A nanobody against a bacterial VOC family protein

Our target was a bacterial protein of the VOC family, or possibly one domain of it. The site was a largely helical surface, bordered by loops, with hydrophobic and charged side chains close together.

The target sequence: MQIRSAARMVFIVRNFQFSLEFYRDLLGLQLEAEPGSGWACFDCGGMLLCLCAFNAVMPYEEHTLGSSPDQLLFQVDNIEEVRSELIRRGVDVKPVQQMSSTVRIAEFRDPDGRYLGLEERSSGI

The starting nanobody, 113 residues long: DVQLQASGGGSVQAGGSLRLSCVASQNISKFNGVGWYRQVPGSQRERVALILLKAILYAGSVEGRFTISRDNAKNSIYLQMNNLKPEDSAVYYCRASDYNNYWGQGTQVTVSS

Structure prediction before any mutation:
Amino acid sequence: MQIRSAARMVFIVRNFQFSLEFYRDLLGLQLEAEPGSGWACFDCGGMLLCLCAFNAVMPYEEHTLGSSPDQLLFQVDNIEEVRSELIRRGVDVKPVQQMSSTVRIAEFRDPDGRYLGLEERSSGI
Amino acid sequence: DVQLQASGGGSVQAGGSLRLSCVASQNISKFNGVGWYRQVPGSQRERVALILLKAILYAGSVEGRFTISRDNAKNSIYLQMNNLKPEDSAVYYCRASDYNNYWGQGTQVTVSS
């Protein structure tokens, strides 16, 4: 038995239009294809991040959206520069934290309150 | 529940101007996204102008001609439309969003050549 790789992450979102605009227009993620009704996928470098409208799938209890402590971190080359631009766009990005000698992060939330972050890795290359 | 009342549509000759207004039944300062969309019969509703958090976004076809603004004191969202063209003719809908999307009933804009 062999699991090969992570194929996609699917976020169930309360407000599909606003979440689409958040990920596409504020974060600048690239759509893989034109969005469907209540469905969109972004190319995140070997894995897809997909949004699915809450009202387009089987019923979920709405209060569970955004309550998980799990995080999704997006790799960036210049965390201070990206953080500053996202703040200018109105995203509440927390101060940069040093997580290790080579890793820095900056946390923020999506429209449903999910924990997201920027991650910068120091590299000799 | 939030109600949005759109107004300010009408008939105007090409090159003219109109100002659309959208009045919310509640304080609009809590909305993270506000905007204007338009639709012609037989087509999907298209984004015209959007205030998304602090970012302001325009469709390419209206950039430089249209200006979106909000007035939290008046619970109002505006669209100033200058140098109107026949292809701008549509029903214009305002939108406000928090955890939900709220739509106005639409206002007709007709631009004659």

Numbering runs sequentially along each chain and follows no antibody convention. Nothing here was measured: the structures and the binding effects were all computed.

At the start, the nanobody's CDR2 lay against the target's Phe18, Glu21, Asp25 and Leu26 and reached Arg89 and Gly90. Its CDR3 met the target's Arg14, Asn15 and Glu21, while framework residues Tyr37 and Arg47 engaged Glu21 and Asp25. Each step mutated the working design, meaning the best one so far, and was compared with it.

Introducing S97A was predicted to lower binding sharply. Ser97, in CDR3, had only grazed the target's Asn15 and Phe18, yet with alanine the complex could not be modelled reliably. Such faint contacts did not explain the loss, and the serine stayed.

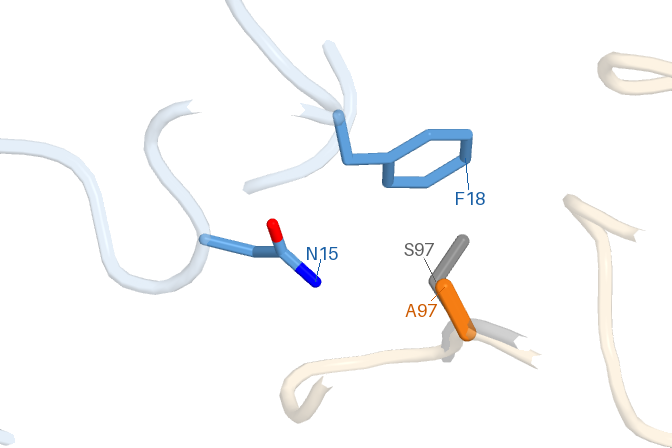
S97A beside the target's Asn15 and Phe18, with the old side chain gray, the new one orange and target residues blue. Only one of the repeated predictions is pictured each time, with dashes for its possible hydrogen bonds; the description keeps to bonds found in a majority of the models.

A55K was predicted to be favorable for binding. Ala55, in CDR2, had made a backbone hydrogen bond with the target's Arg89. Lysine instead bonded to the backbone of Asp25 and rested against Leu26 and Arg89, while the binder's Arg95 picked up the target's Gln17. The longer reach apparently outweighed having a positive charge near Arg89, and A55K entered the working design.

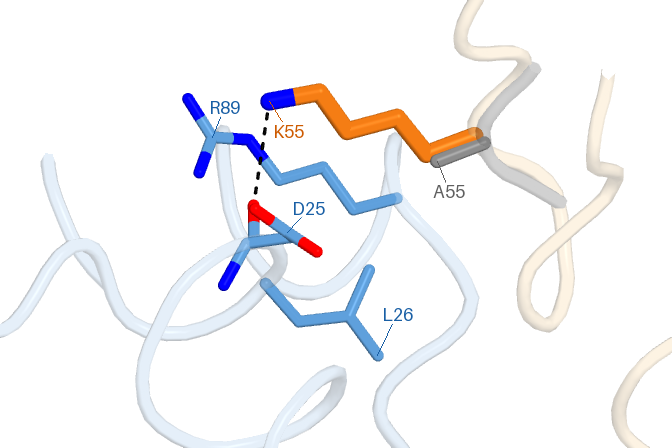
A55K with the target's Asp25, Leu26 and Arg89.

The L53Y/Y99S variant was predicted to bind much more tightly than the working design. In CDR2, Leu53 had touched the target's Leu26, Gly90 and Val91; tyrosine gave up Val91 but reached Phe18 and Phe22. In CDR3, Ser99 met the target's Arg14, as Tyr99 had. The binder's Ser97 also settled against Phe18, while Asn32 left it and Lys55 stopped leaning on Arg89. A ring among aromatic neighbors is an appealing explanation, but neither mutation was tested alone. Both were carried forward.

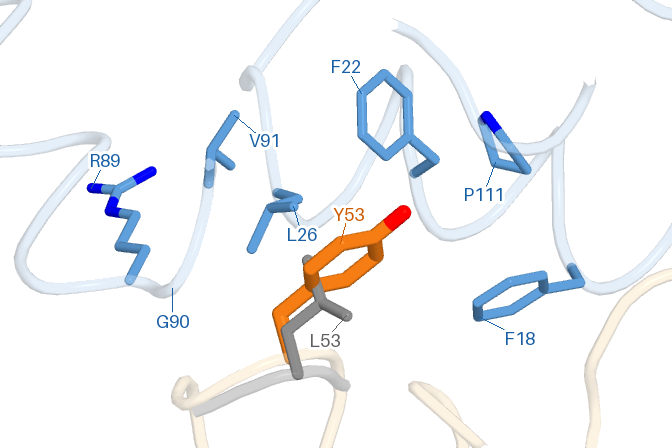
L53Y among the target's Phe18, Phe22, Leu26, Gly90 and Val91.

The modelled interface after L57F/S97R was plausibly far less stable. Leu57, in CDR2, had rested on the target's Asp25, and Ser97 on Phe18. Both replacements were bulkier and may have crowded the interface, but no trustworthy placement emerged to show it. The pair was dropped.

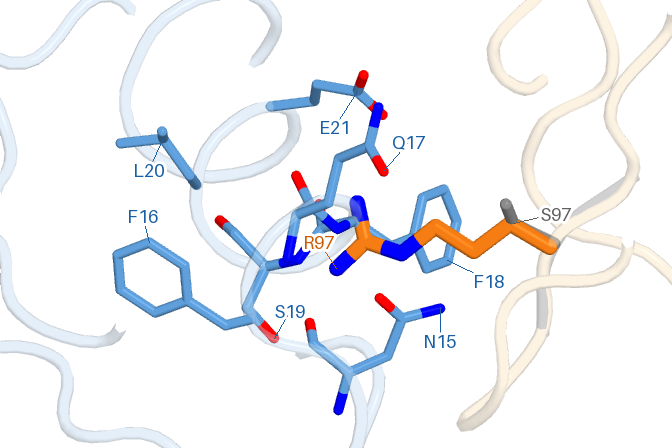
S97R laid onto the earlier design's pose, near the target's Asn15, Phe18 and Glu21.

Predicted binding under L57Y was severely impaired. With tyrosine replacing the leucine against the target's Asp25, the nanobody had no dependable bound position. A ring at 57 was thus enough to do the damage, perhaps by fitting poorly beside the helix. Leucine stayed.

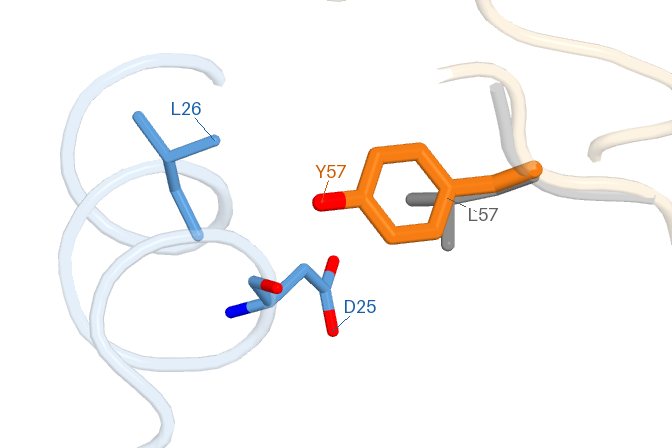
L57Y laid onto the earlier design's pose, beside the target's Asp25 and Leu26.

Introducing L57F/S97W was expected to lower binding greatly. Large rings replaced the side chains facing the target's Asp25 and Phe18, and the arrangement of the complex became uncertain. Since a ring at 57 had been costly by itself, this discarded pair said little about tryptophan at 97.

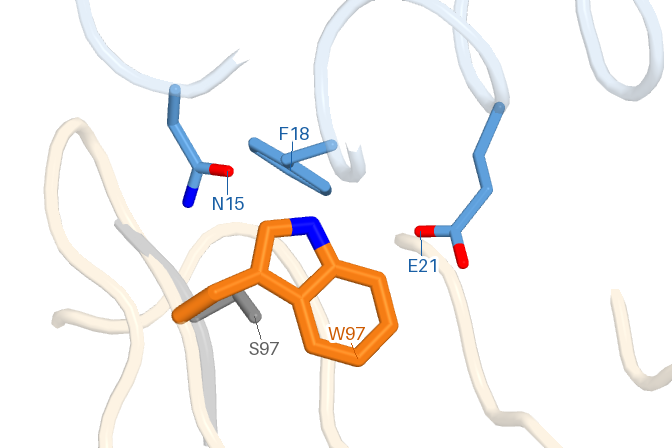
S97W laid onto the earlier design's pose, near the target's Asn15, Phe18 and Glu21.

L57A was computed to be strongly unfavorable for binding. Where leucine had reached the target's Asp25, alanine kept no consistent contact. With larger and smaller residues both faring badly, position 57 seemed to need leucine's size and shape, and it was retained.

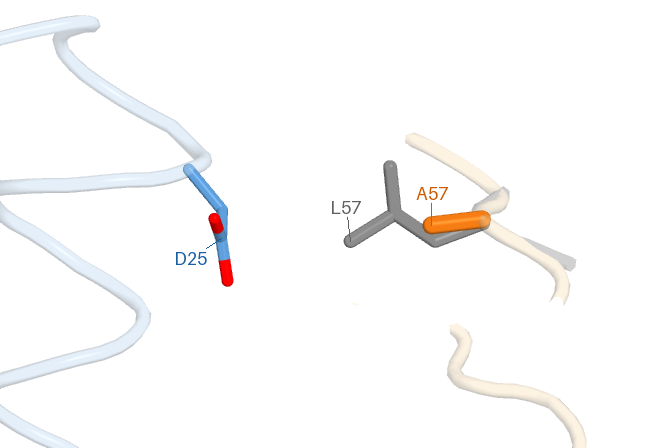
L57A opposite the target's Asp25.

The Y53F/N100D variant was predicted to bind less tightly than the working design. Phe53 kept the tyrosine's contacts with the target's Phe18, Phe22, Leu26 and Gly90. Asp100, in CDR3, kept the asparagine's backbone hydrogen bond to Asn15. The missing hydroxyl or the added charge might have mattered, but the contacts gave no answer. Neither mutation was kept.

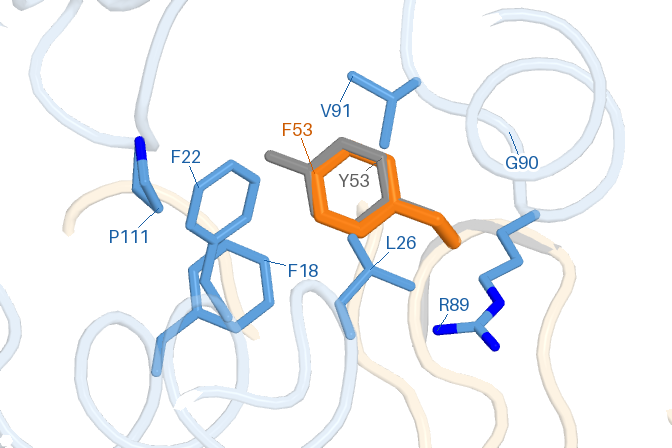
Y53F among the target's Phe18, Phe22, Leu26 and Gly90.

After S99E/N101V, the computed interface was plausibly much less stable. Glu99 lay against the target's Arg14, as serine had, without gaining a salt bridge. Asn101, also in CDR3, had hydrogen-bonded to the target's Asn15 and Gln17, whereas valine, with no polar side-chain group, merely brushed Asn15. Those lost bonds were a likely cost, though glutamate may have contributed. The pair was set aside.

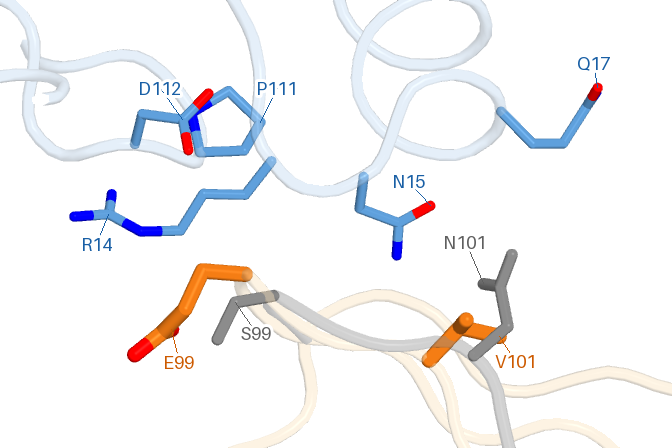
S99E and N101V near the target's Arg14, Asn15 and Gln17.

Binding under R95N/S97F was predicted to be badly impaired. Arg95, in CDR3, had formed a salt bridge with the target's Glu21, and Ser97 had touched Phe18. The variant removed that positive charge and added a ring, and its docking was too uncertain to interpret. The working design stood.

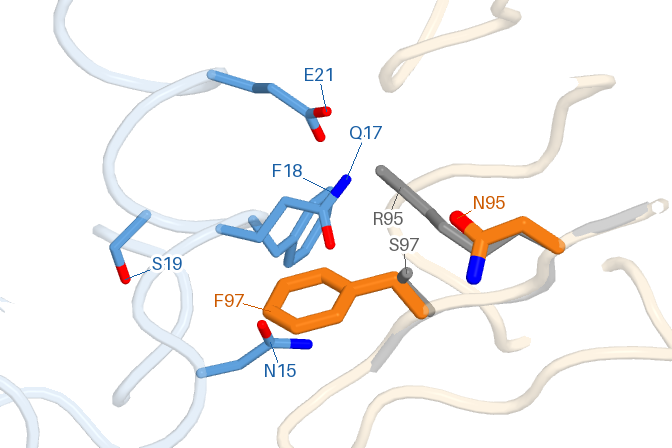
R95N and S97F laid onto the earlier design's pose, near the target's Gln17, Phe18 and Glu21.

Introducing L50I/L52M, both in CDR2, was predicted to lower binding steeply. Leu50 had sat against the target's Glu21, which isoleucine scarcely reached. Met52 kept the leucine's contacts with Phe18, Glu21 and Leu26 but traded Asp25 for Phe22. The binder's Asn32 regained Phe18, yet Lys55 and Asn100 lost their hydrogen bonds to Asp25 and Asn15. Even conservative swaps seemed to shift the fit, and both leucines stayed.

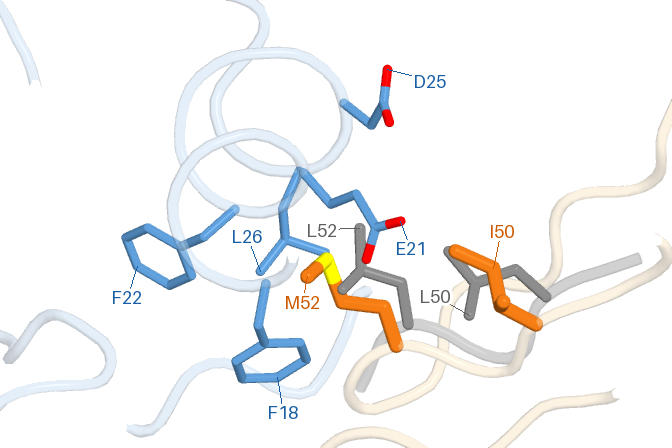
L50I and L52M against the target's Phe18, Glu21, Phe22, Asp25 and Leu26.

R95N alone was predicted to be highly unfavorable for binding. Short, neutral asparagine could not reproduce arginine's salt bridge to the target's Glu21, and no reliable complex was found. This pointed to the bridge as an anchor, and showed that the earlier loss need not have come from Phe97. Arginine remained.

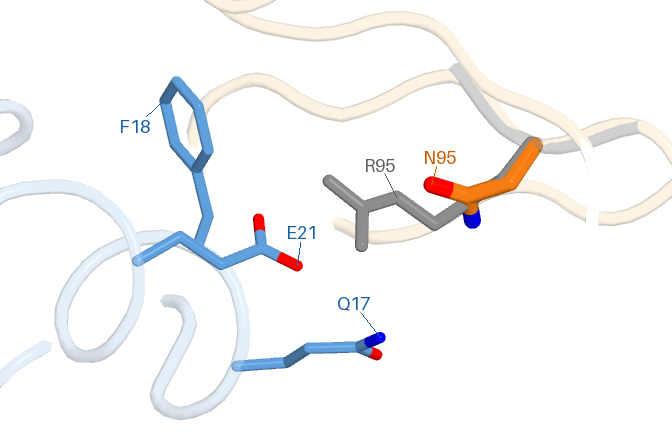
R95N laid onto the earlier design's pose, near the target's Gln17, Phe18 and Glu21.

The L52E/K55F variant was expected to bind far less tightly than the working design. Leu52 had covered the target's Phe18, Glu21, Asp25 and Leu26, a partly greasy, partly acidic patch that would suit glutamate poorly. Phenylalanine at 55 could not offer lysine's hydrogen bond to the Asp25 backbone. Either might explain why no clear binding mode appeared, and both were discarded.

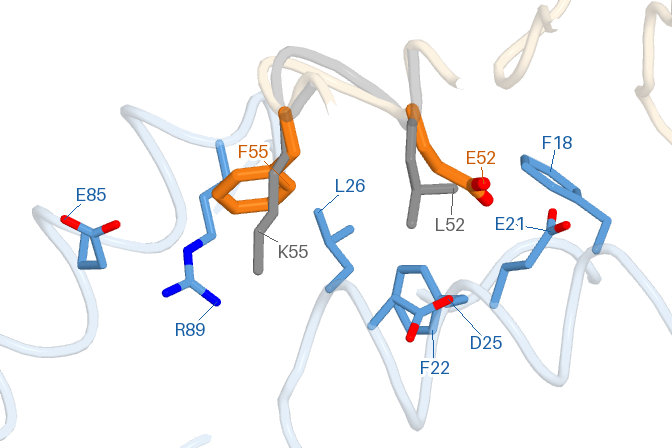
L52E and K55F laid onto the earlier design's pose, near the target's Phe18, Glu21, Asp25, Leu26 and Arg89.

The predicted interface after L50R/S97D was plausibly far less stable. Arg50 turned leucine's simple contact with the target's Glu21 into a salt bridge, but the binder's Tyr37 and Arg95 lost their bonds to that glutamate, and Leu52 left Asp25. Asp97 still touched Phe18 while bringing a negative charge close to Glu21. The new bridge apparently could not make up for the disrupted network, and the pair was dropped.

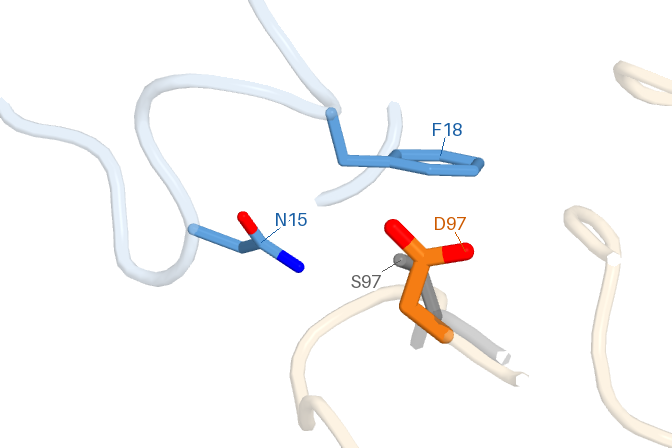
S97D beside the target's Asn15 and Phe18.

Predicted binding under S97A/N100Y was improved. Ala97 touched the target's Phe18, as serine had. Tyr100 kept the backbone hydrogen bond to Asn15 and also reached the target's Glu62, lying against it and hydrogen-bonding to it, while the binder's Asn32 returned to Phe18. The added reach may explain the gain, but N100Y was never tested alone. S97A had fared badly on the starting design, so its effect may depend on its neighbors. Both mutations joined the working design.

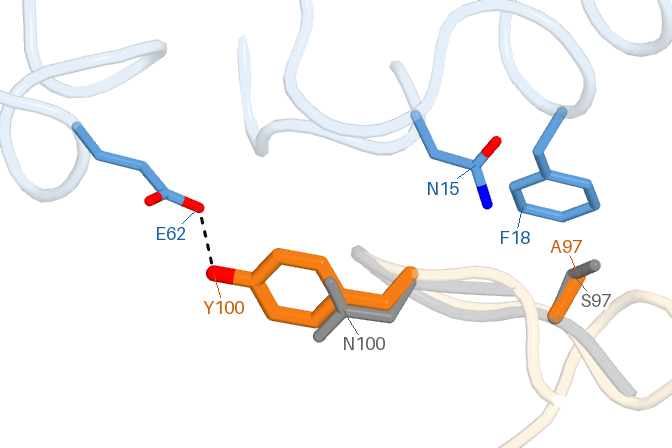
S97A and N100Y with the target's Asn15, Phe18 and Glu62.

Introducing Y53H/R95S was predicted to lower binding drastically. Histidine put a smaller, more polar ring where Tyr53 had met the target's Phe18, Phe22, Leu26 and Gly90. Serine replaced the arginine that had touched Gln17 and bridged to Glu21. The complex could not be placed with confidence, echoing the earlier losses of Arg95, so histidine's share was unclear. Neither was adopted.

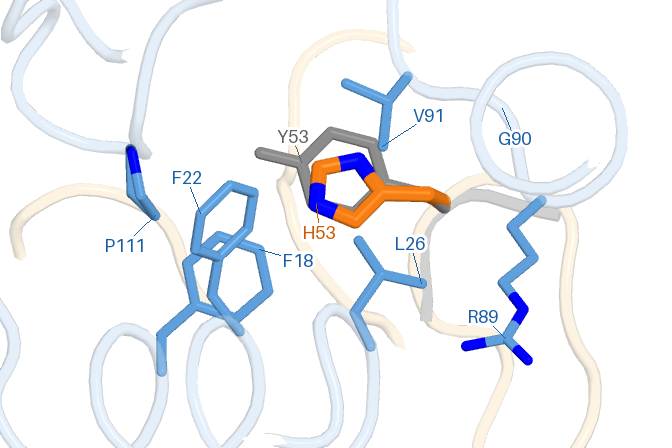
Y53H laid onto the earlier design's pose, among the target's Phe18, Phe22, Leu26 and Gly90.

The best design overall therefore carried L53Y/A55K/S97A/Y99S/N100Y. It was predicted to bind far better than the starting nanobody, with a confidently modelled interface.

Its sequence: DVQLQASGGGSVQAGGSLRLSCVASQNISKFNGVGWYRQVPGSQRERVALILYKKILYAGSVEGRFTISRDNAKNSIYLQMNNLKPEDSAVYYCRAADSYNYWGQGTQVTVSS

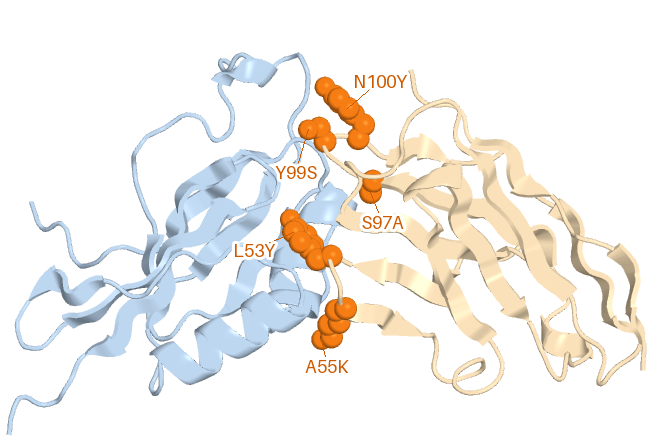
The whole final complex, with the target pale blue, the binder pale orange and side chains that differ from the start as orange spheres.

So what did this target want? The predictions favored covering its Phe18, Phe22 and Leu26 with a leucine at binder position 52 and a tyrosine at 53. Along its acidic helix, they favored Arg95 bridging to Glu21, supported by Tyr37, Arg47 and Leu50, with Leu57 against Asp25 and Lys55 reaching that residue's backbone. In CDR3, they favored small residues at 97 and 99, a tyrosine at 100 extending to the target's Glu62, and an asparagine at 101 bonding to Asn15 and Gln17.

They argued against removing Arg95 or putting a ring or alanine at 57. On the weaker evidence of paired mutations, they also discouraged bulk or charge at 97, acid at 52, disturbing the leucines at 50 and 52, and giving up the hydrogen bonds at 55 and 101.